# Editing a nanobody against a bacterial gliding motility protein

Target, gliding motility protein: MKYTLAHEQLNGIEEVLQKDLMELGVHCVVLIDMAGNIIADLDNGEMGHDVYTLAALAAGNFGAISAMAKIIGEDEFSLLFHKGKRENIHFSKVMNDFLLVTIFGKETSLGFLRLKVAESIGKMEKILGP

Starting nanobody, numbered sequentially along the chain: EVQLLESGGGEVQPGGSLRLSCAASGFEFSDYRMSWYRQAPGKQREWVSVIYAFGATRYAESVKGRFTISRDNAKNTLYLQMSSLRAEDTAVYYCAKRNRGGEISGREGLNYWGQGTLVTVKP

The predicted pose of the binder on its target:
Amino acid sequence: MKYTLAHEQLNGIEEVLQKDLMELGVHCVVLIDMAGNIIADLDNGEMGHDVYTLAALAAGNFGAISAMAKIIGEDEFSLLFHKGKRENIHFSKVMNDFLLVTIFGKETSLGFLRLKVAESIGKMEKILGP
Amino acid sequence: EVQLLESGGGEVQPGGSLRLSCAASGFEFSDYRMSWYRQAPGKQREWVSVIYAFGATRYAESVKGRFTISRDNAKNTLYLQMSSLRAEDTAVYYCAKRNRGGEISGREGLNYWGQGTLVTVKP
């Protein structure tokens, strides 16, 4: 299902992601819907990520992981995180309708990232508020 | 119909300055984040700078302190003030409008691109 957001909502979301996450030093953030459509994306510009392909894969991955959680009797996993040699990727739901994807390096700890992501989600939910 | 027309490119000596302009039409300019990208011969297009609709700016590390992005929403114009130019800044510079929501379709749909303006910094 596609969402239509006003430009003011999109600007507000971009401002939250810029201030809370990009200024923390993460490399890339993408907010997507569950079909993989990009709602907002920001990066540091030096990483060269294919955000379009990443969004589609992230949505599919989240769907698969959610299905696995239900098979083993969980409603959802509380942490979705992949550690790489140079870059890490973290996933969080926003209002059950969106997925926030964050790519970050060794300079940012997972624990600190999760705190900042939680703050960002709270602000974005107020902007998205159905 | 969206149009982006870059101007202001040219030849310059190392250490020199240029100001690029991008005249925009066919959309509500003030609602969109705008960016500059560049492509040197034989290289992939790379991001240079962005200015968001809310006014914040960001720069590639290679141009920080030397380039300044700005916009004039009344004139629907994006600018890039370039100073302390180096040979490595030689490239075609592109103005880009970041498409939103339902405007995005496929990889080429993330940005709408201008035609570009050539900047040559003599060795």

Every structure and outcome here is a computer prediction, and none is a measurement.

## F54S and R100Y

Q: Binder F54 in CDR2 rests against target E14, E15 and Q18. Binder R100 in CDR3 hydrogen-bonds to target H7 and N11, touches L10 and forms a salt bridge with E14. How do F54S and R100Y fare together?

A: The mutant comes out behind the starting design, our first incumbent, in the prediction. It cannot be placed reliably on the target. Losing either the ring or the positive charge could be responsible.

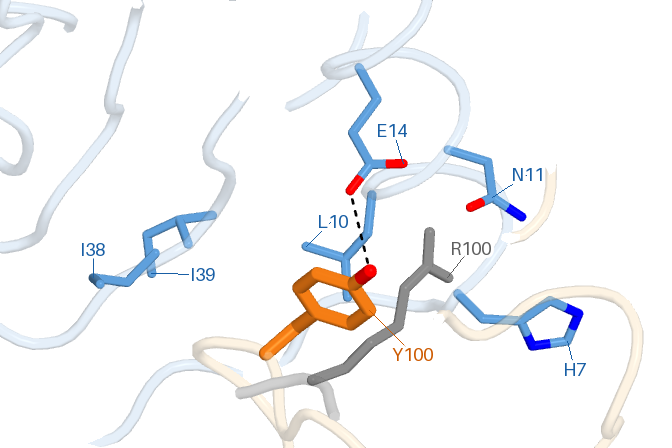
R100Y is shown with the old side chain in gray, the new in orange, and target H7, L10, N11, E14, I38 and I39 in blue. Only one of the repeated predictions is pictured each time, with dashes for its possible hydrogen bonds; some don't hold up in repeat predictions, and the text doesn't count them.

## G101A and G106R

Q: Two CDR3 glycines, G101 and G106, only graze target I38 and Y52, respectively. What happens when G101A and G106R give them side chains?

A: The pair is predicted to be damaging, and no dependable binding arrangement emerges. The loop may need glycine's flexibility at one site, or lack room for arginine.

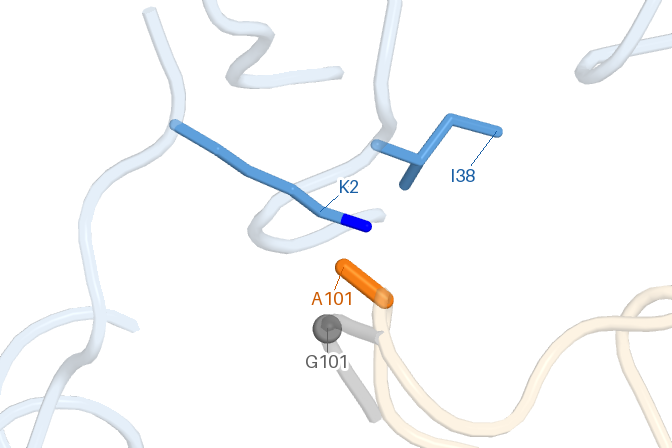
G101A is shown with target K2 and I38.

## R100Q

Q: Binder R100 reaches target H7, L10, N11 and E14. What does R100Q, polar but uncharged, do alone?

A: It falls behind the incumbent in the prediction, with its placement uncertain. Glutamine can hydrogen-bond but cannot form a salt bridge, so arginine's charge and reach probably matter at this target helix.

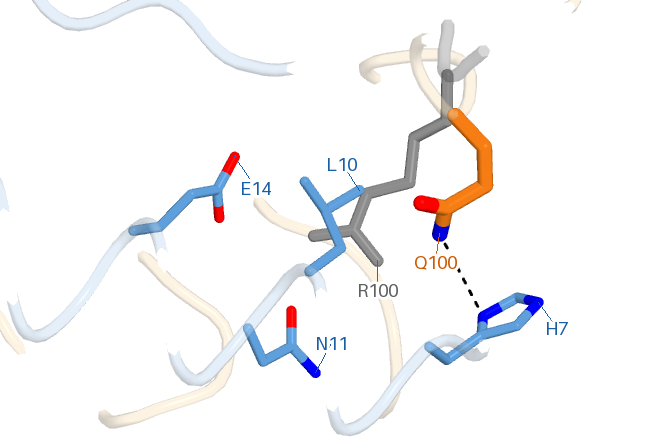
R100Q appears beside target H7, L10, N11 and E14.

## R98Y

Q: Binder R98, in CDR3, forms a salt bridge with D41 on a target strand. What follows from R98Y?

A: The prediction puts this mutant behind. Its contacts cannot be read with confidence, but a neutral ring presumably makes a poorer partner for the aspartate.

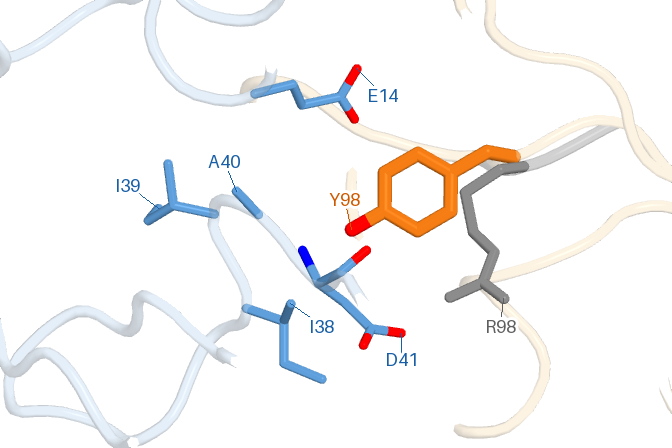
R98Y is drawn with target E14, I38, I39, A40 and D41.

## Y32S and R33H

Q: In CDR1, Y32 leans on target H7, while R33 holds target D41 through a salt bridge and a hydrogen bond to its backbone. How do Y32S and R33H compare?

A: They are predicted to be tolerated, about level with the incumbent, which stays. Binder S32 has no lasting contact, H33 hydrogen-bonds to target E14, and binder R100 loses its hydrogen bonds to target H7. Binder R98 gains a salt bridge with target D43, so new contacts may offset the losses.

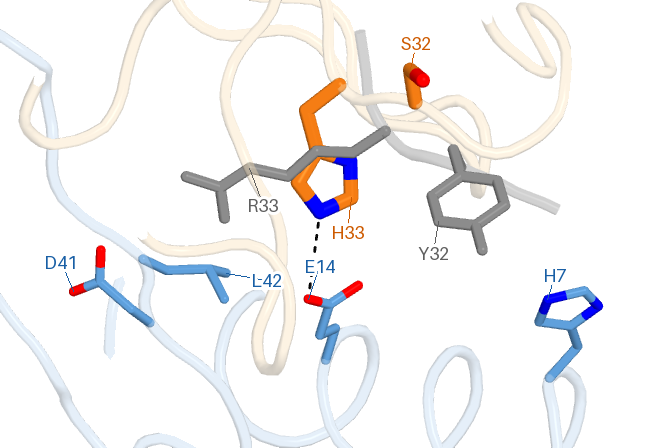
R33H and Y32S are shown with target H7, E14, D41 and L42.

## R58K

Q: Binder R58, in CDR2, hydrogen-bonds to the backbone of target D43. What does R58K, which keeps the charge, change?

A: The mutant comes out far ahead in the prediction and becomes the incumbent, carrying R58K forward. Lysine keeps the same hydrogen bond. Framework W47 and A60 now meet target E46, and binder R107 settles against target D50, although binder R100 loses its bond to the target H7 backbone. The smaller side chain may let neighbouring surfaces fit more closely.

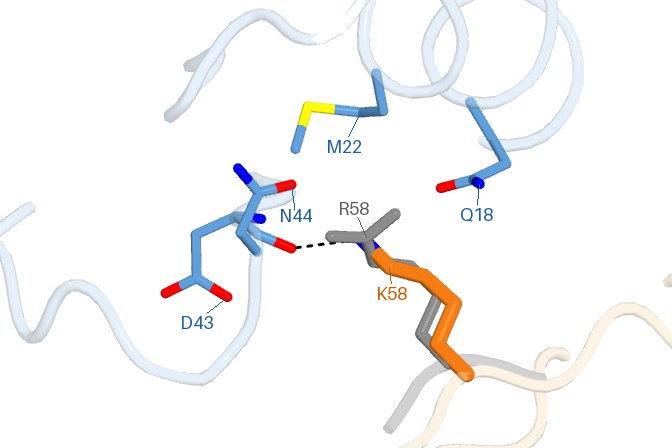
R58K appears with target Q18, M22, D43 and N44.

## F54Y

Q: The ring of binder F54 lies along target E14, E15 and Q18. What comes of adding a hydroxyl through F54Y?

A: It is predicted to be highly damaging. Tyrosine touches the same residues, while binder I104 moves from target Y52 to I38. These contacts do not explain so large a drop.

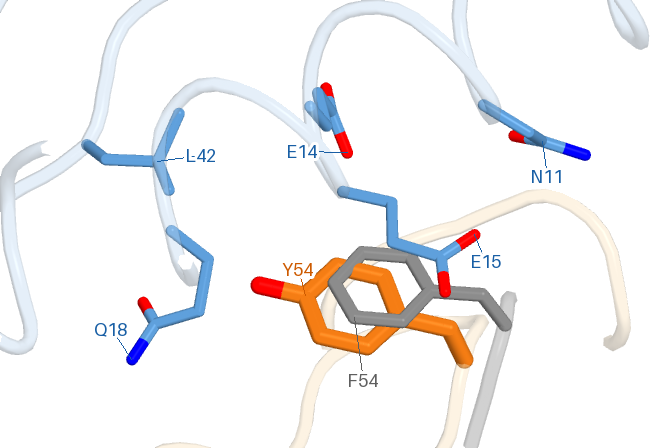
F54Y is shown beside target N11, E14, E15, Q18 and L42.

## G106A and G109E

Q: In CDR3, G106 brushes target Y52 and G109 has no consistent partner. Where do G106A and G109E leave the design?

A: They leave it far behind in the prediction. Local contacts hardly change, but framework W47, A60 and E61 all lose hold of target E46, while the binder D31 backbone gains a hydrogen bond to target N11. A less flexible loop might seat the binder differently, though neither edit is isolated.

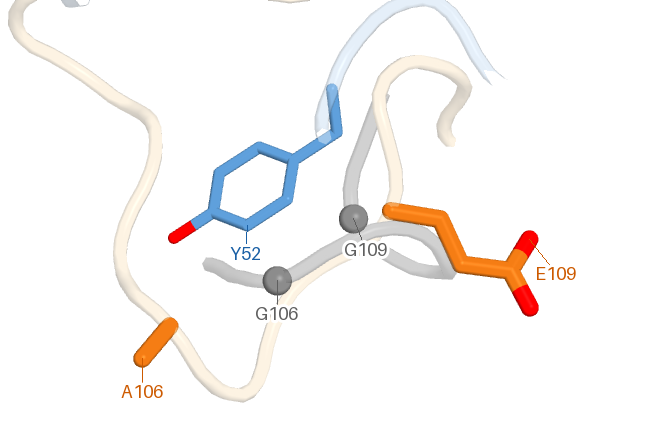
G106A and G109E are drawn with target Y52.

## F54L

Q: F54L keeps a hydrophobic binder residue where the ring meets target E14, E15 and Q18. How does leucine do?

A: The predicted damage is large, and the binder's position becomes uncertain. Taken with the tyrosine result, this suggests that the helix prefers a flat ring without a polar tip.

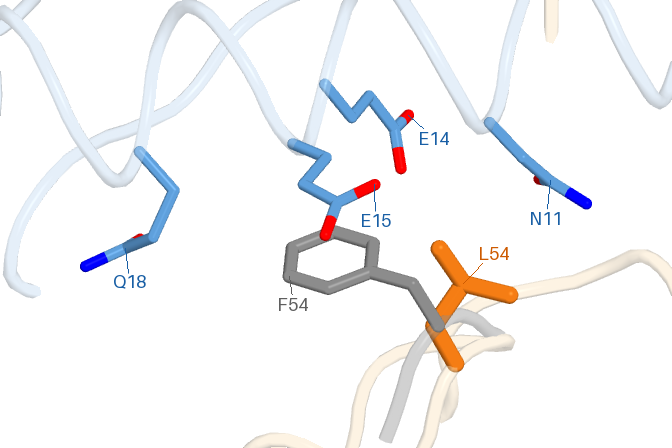
F54L appears with target N11, E14, E15 and Q18.

## Y52E

Q: The binder's own Y52, in CDR2, sits against target L42. What is the effect of Y52E?

A: This mutant trails far behind in the prediction, without a trustworthy placement. Glutamate probably gives up hydrophobic contact while bringing a negative charge near target E14.

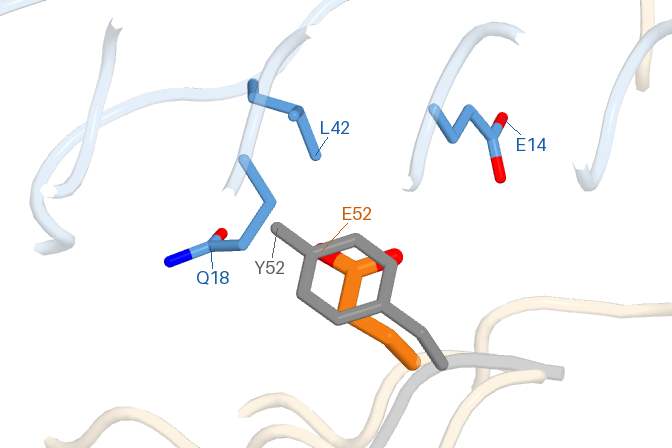
Binder Y52E is shown with target E14, Q18 and L42.

## A53Y and R100Y

Q: CDR2 residue A53 just reaches target N11, and binder R100 engages target H7, L10, N11 and E14. What about A53Y with R100Y?

A: Together they are predicted to be very damaging, and the modelled complex is unreliable. Losing the arginine is a plausible cause, but crowding at position 53 could contribute.

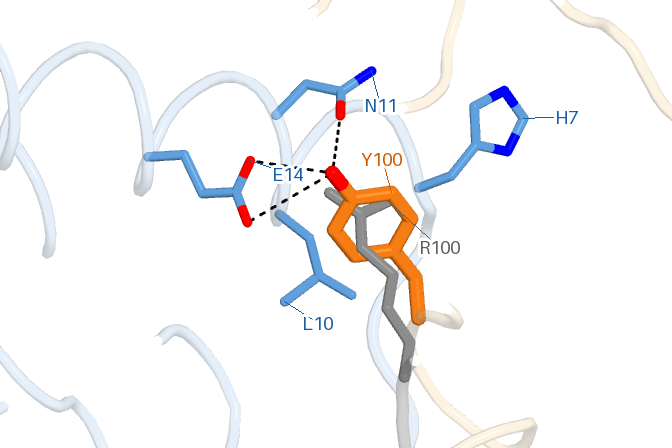
R100Y is drawn beside target H7, L10, N11 and E14.

## R100D and R107G

Q: Binder R100 pairs with target E14. Also in CDR3, R107 forms a salt bridge with target D50, lies against Y52 and hydrogen-bonds to T53. How do R100D and R107G fare?

A: The mutant comes out behind in the prediction. The binder shifts, with D100 bonding to target H7 and G107 only skimming target D41 and Y52. Binder R33 trades target D41 for E14. Removing two positive side chains likely suits this acidic surface poorly.

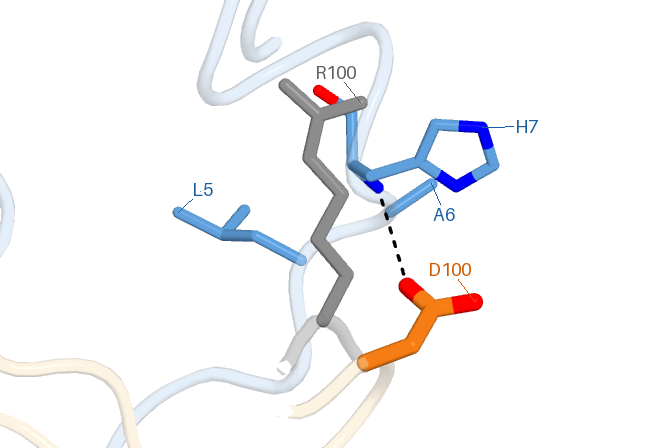
R100D is shown with target L5, A6 and H7, with the old binder overlaid on the new pose.

## G101Y and G109E

Q: Binder G101 makes only glancing contact with target I38, and binder G109 has no regular contact. What do G101Y and G109E bring?

A: The pair is predicted to be advantageous, and both edits join R58K in the new incumbent. Binder Y101 nestles among target K2, Y3, L5, D33, N37 and I39, hydrogen-bonding to D33 and the Y3 backbone. Among other adjustments, binder R33 gains a salt bridge with target E14. Binder E109 finds no stable partner, so tyrosine is the likelier contributor, though it is not tested alone.

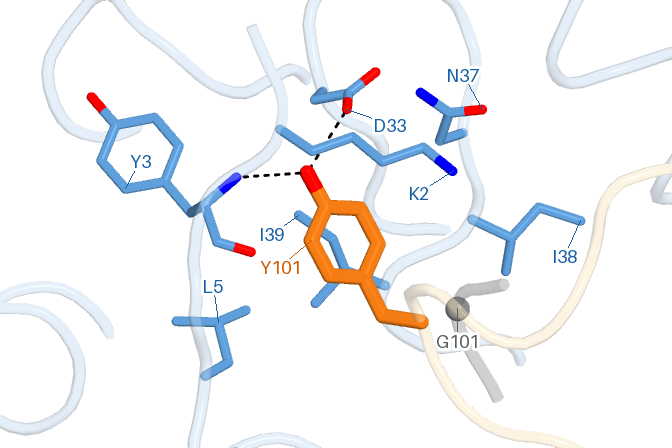
G101Y appears among target K2, Y3, L5, D33, N37, I38 and I39.

## R100Y and G106P

Q: Binder R100 still contacts target H7, L10, N11 and E14, while binder G106 grazes target Y52. What do R100Y and G106P do here?

A: The prediction places them far behind the incumbent. Binder Y100 keeps the contacts with target H7, L10 and N11, but not the E14 salt bridge. Binder P106 has no lasting contact, and R107 loses target D50 and Y52. Lost charge pairing and a stiffened loop may both matter.

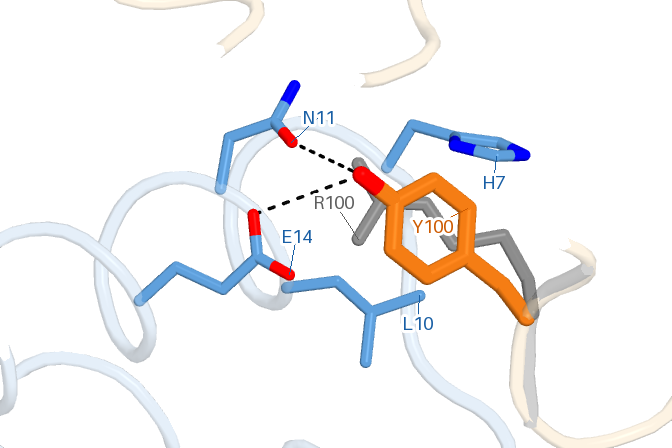
R100Y is shown against target H7, L10, N11 and E14.

## Y101F and R107G

Q: Binder Y101 hydrogen-bonds to target Y3 and D33, and binder R107 holds target D50, Y52 and T53. What results from Y101F with R107G?

A: The combination is predicted to be severely damaging. Binder F101 retains only target N37, and binder G107 scarcely reaches target Y52. The hydroxyl may anchor the ring, but its loss cannot be separated from that of the arginine.

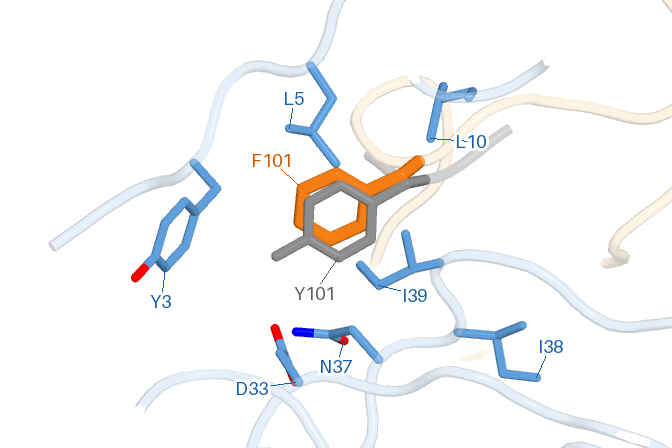
Y101F is drawn with target Y3, L5, L10, D33, N37, I38 and I39.

## Y101V and G106D

Q: Binder Y101 fills the patch around target Y3, D33 and I39, while binder G106 lightly touches target Y52. How do Y101V and G106D compare?

A: They come out behind in the prediction. Valine reaches only target I39, and aspartate makes no persistent contact. Valine seems too short to span the patch, and replacing the glycine may add a cost.

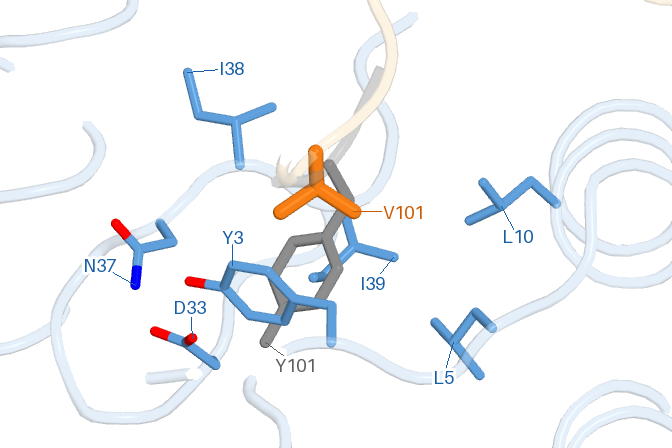
Y101V appears with target Y3, L5, L10, D33, N37, I38 and I39.

## E28T

Q: Binder E28, in CDR1, has no sustained contact with the target. What does E28T do?

A: The prediction is essentially unchanged, and the incumbent stays. Threonine finds no partner either, which probably explains why the edit is tolerated.

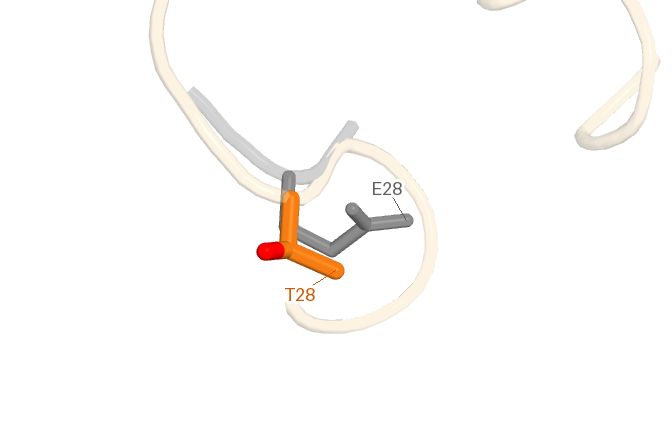
E28T is shown with no target residue near enough to draw.

## R98Y alongside K58, Y101 and E109

Q: Binder R98 still forms its salt bridge with target D41. How does R98Y fare on this incumbent?

A: It lands far behind in the prediction. Binder Y98 has no stable contact, binder R107 loses its bonds to target D50 and T53, and framework E61 releases target E46, although binder Y101 gains target L10. The salt bridge may help position the wider interface.

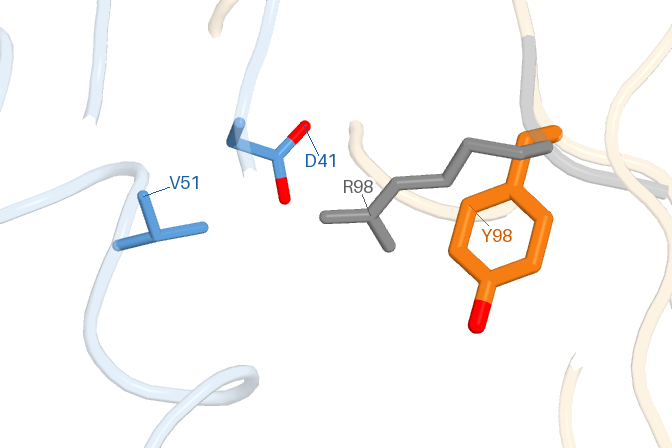
R98Y is drawn with target D41 and V51.

## What this target wants from a binder

The best design carries R58K, G101Y and G109E. It comes out far ahead of the start in the prediction, with a confidently modelled interface.

Final nanobody: EVQLLESGGGEVQPGGSLRLSCAASGFEFSDYRMSWYRQAPGKQREWVSVIYAFGATKYAESVKGRFTISRDNAKNTLYLQMSSLRAEDTAVYYCAKRNRYGEISGREELNYWGQGTLVTVKP

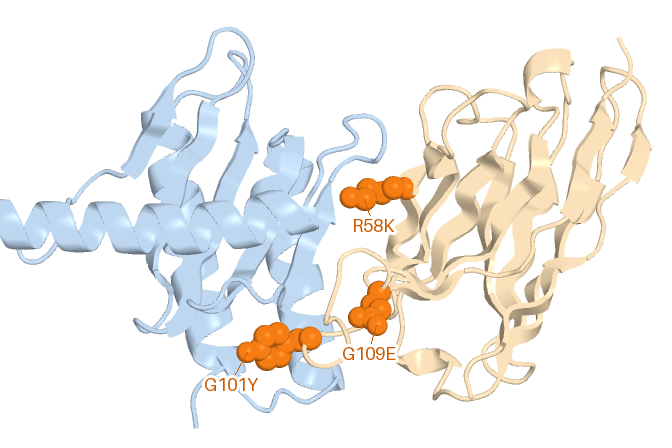
The whole final complex is shown with the target in pale blue, the binder in pale orange and the side chains that differ from the start as orange spheres.

The predictions favor positive side chains facing the target's acids: binder R98 at target D41, binder R100 at target E14, and binder R107 at target D50. Single edits support the first two, while R107 is changed only in pairs. At binder position 58, beside the target D43 backbone, they strongly prefer lysine to arginine.

They also favor particular rings: phenylalanine at binder 54 against the target helix, tyrosine at binder 52 over target L42, and probably tyrosine at binder 101, where it can hydrogen-bond to target Y3 and D33.

E28T and the Y32S and R33H pair appear tolerated. The predictions argue against removing the CDR3 arginines that meet the target, placing an acid at binder 52, or replacing binder F54 even with close relatives. Binder G106 also seems best kept, since every mutant that changes it falls behind, though always alongside another edit.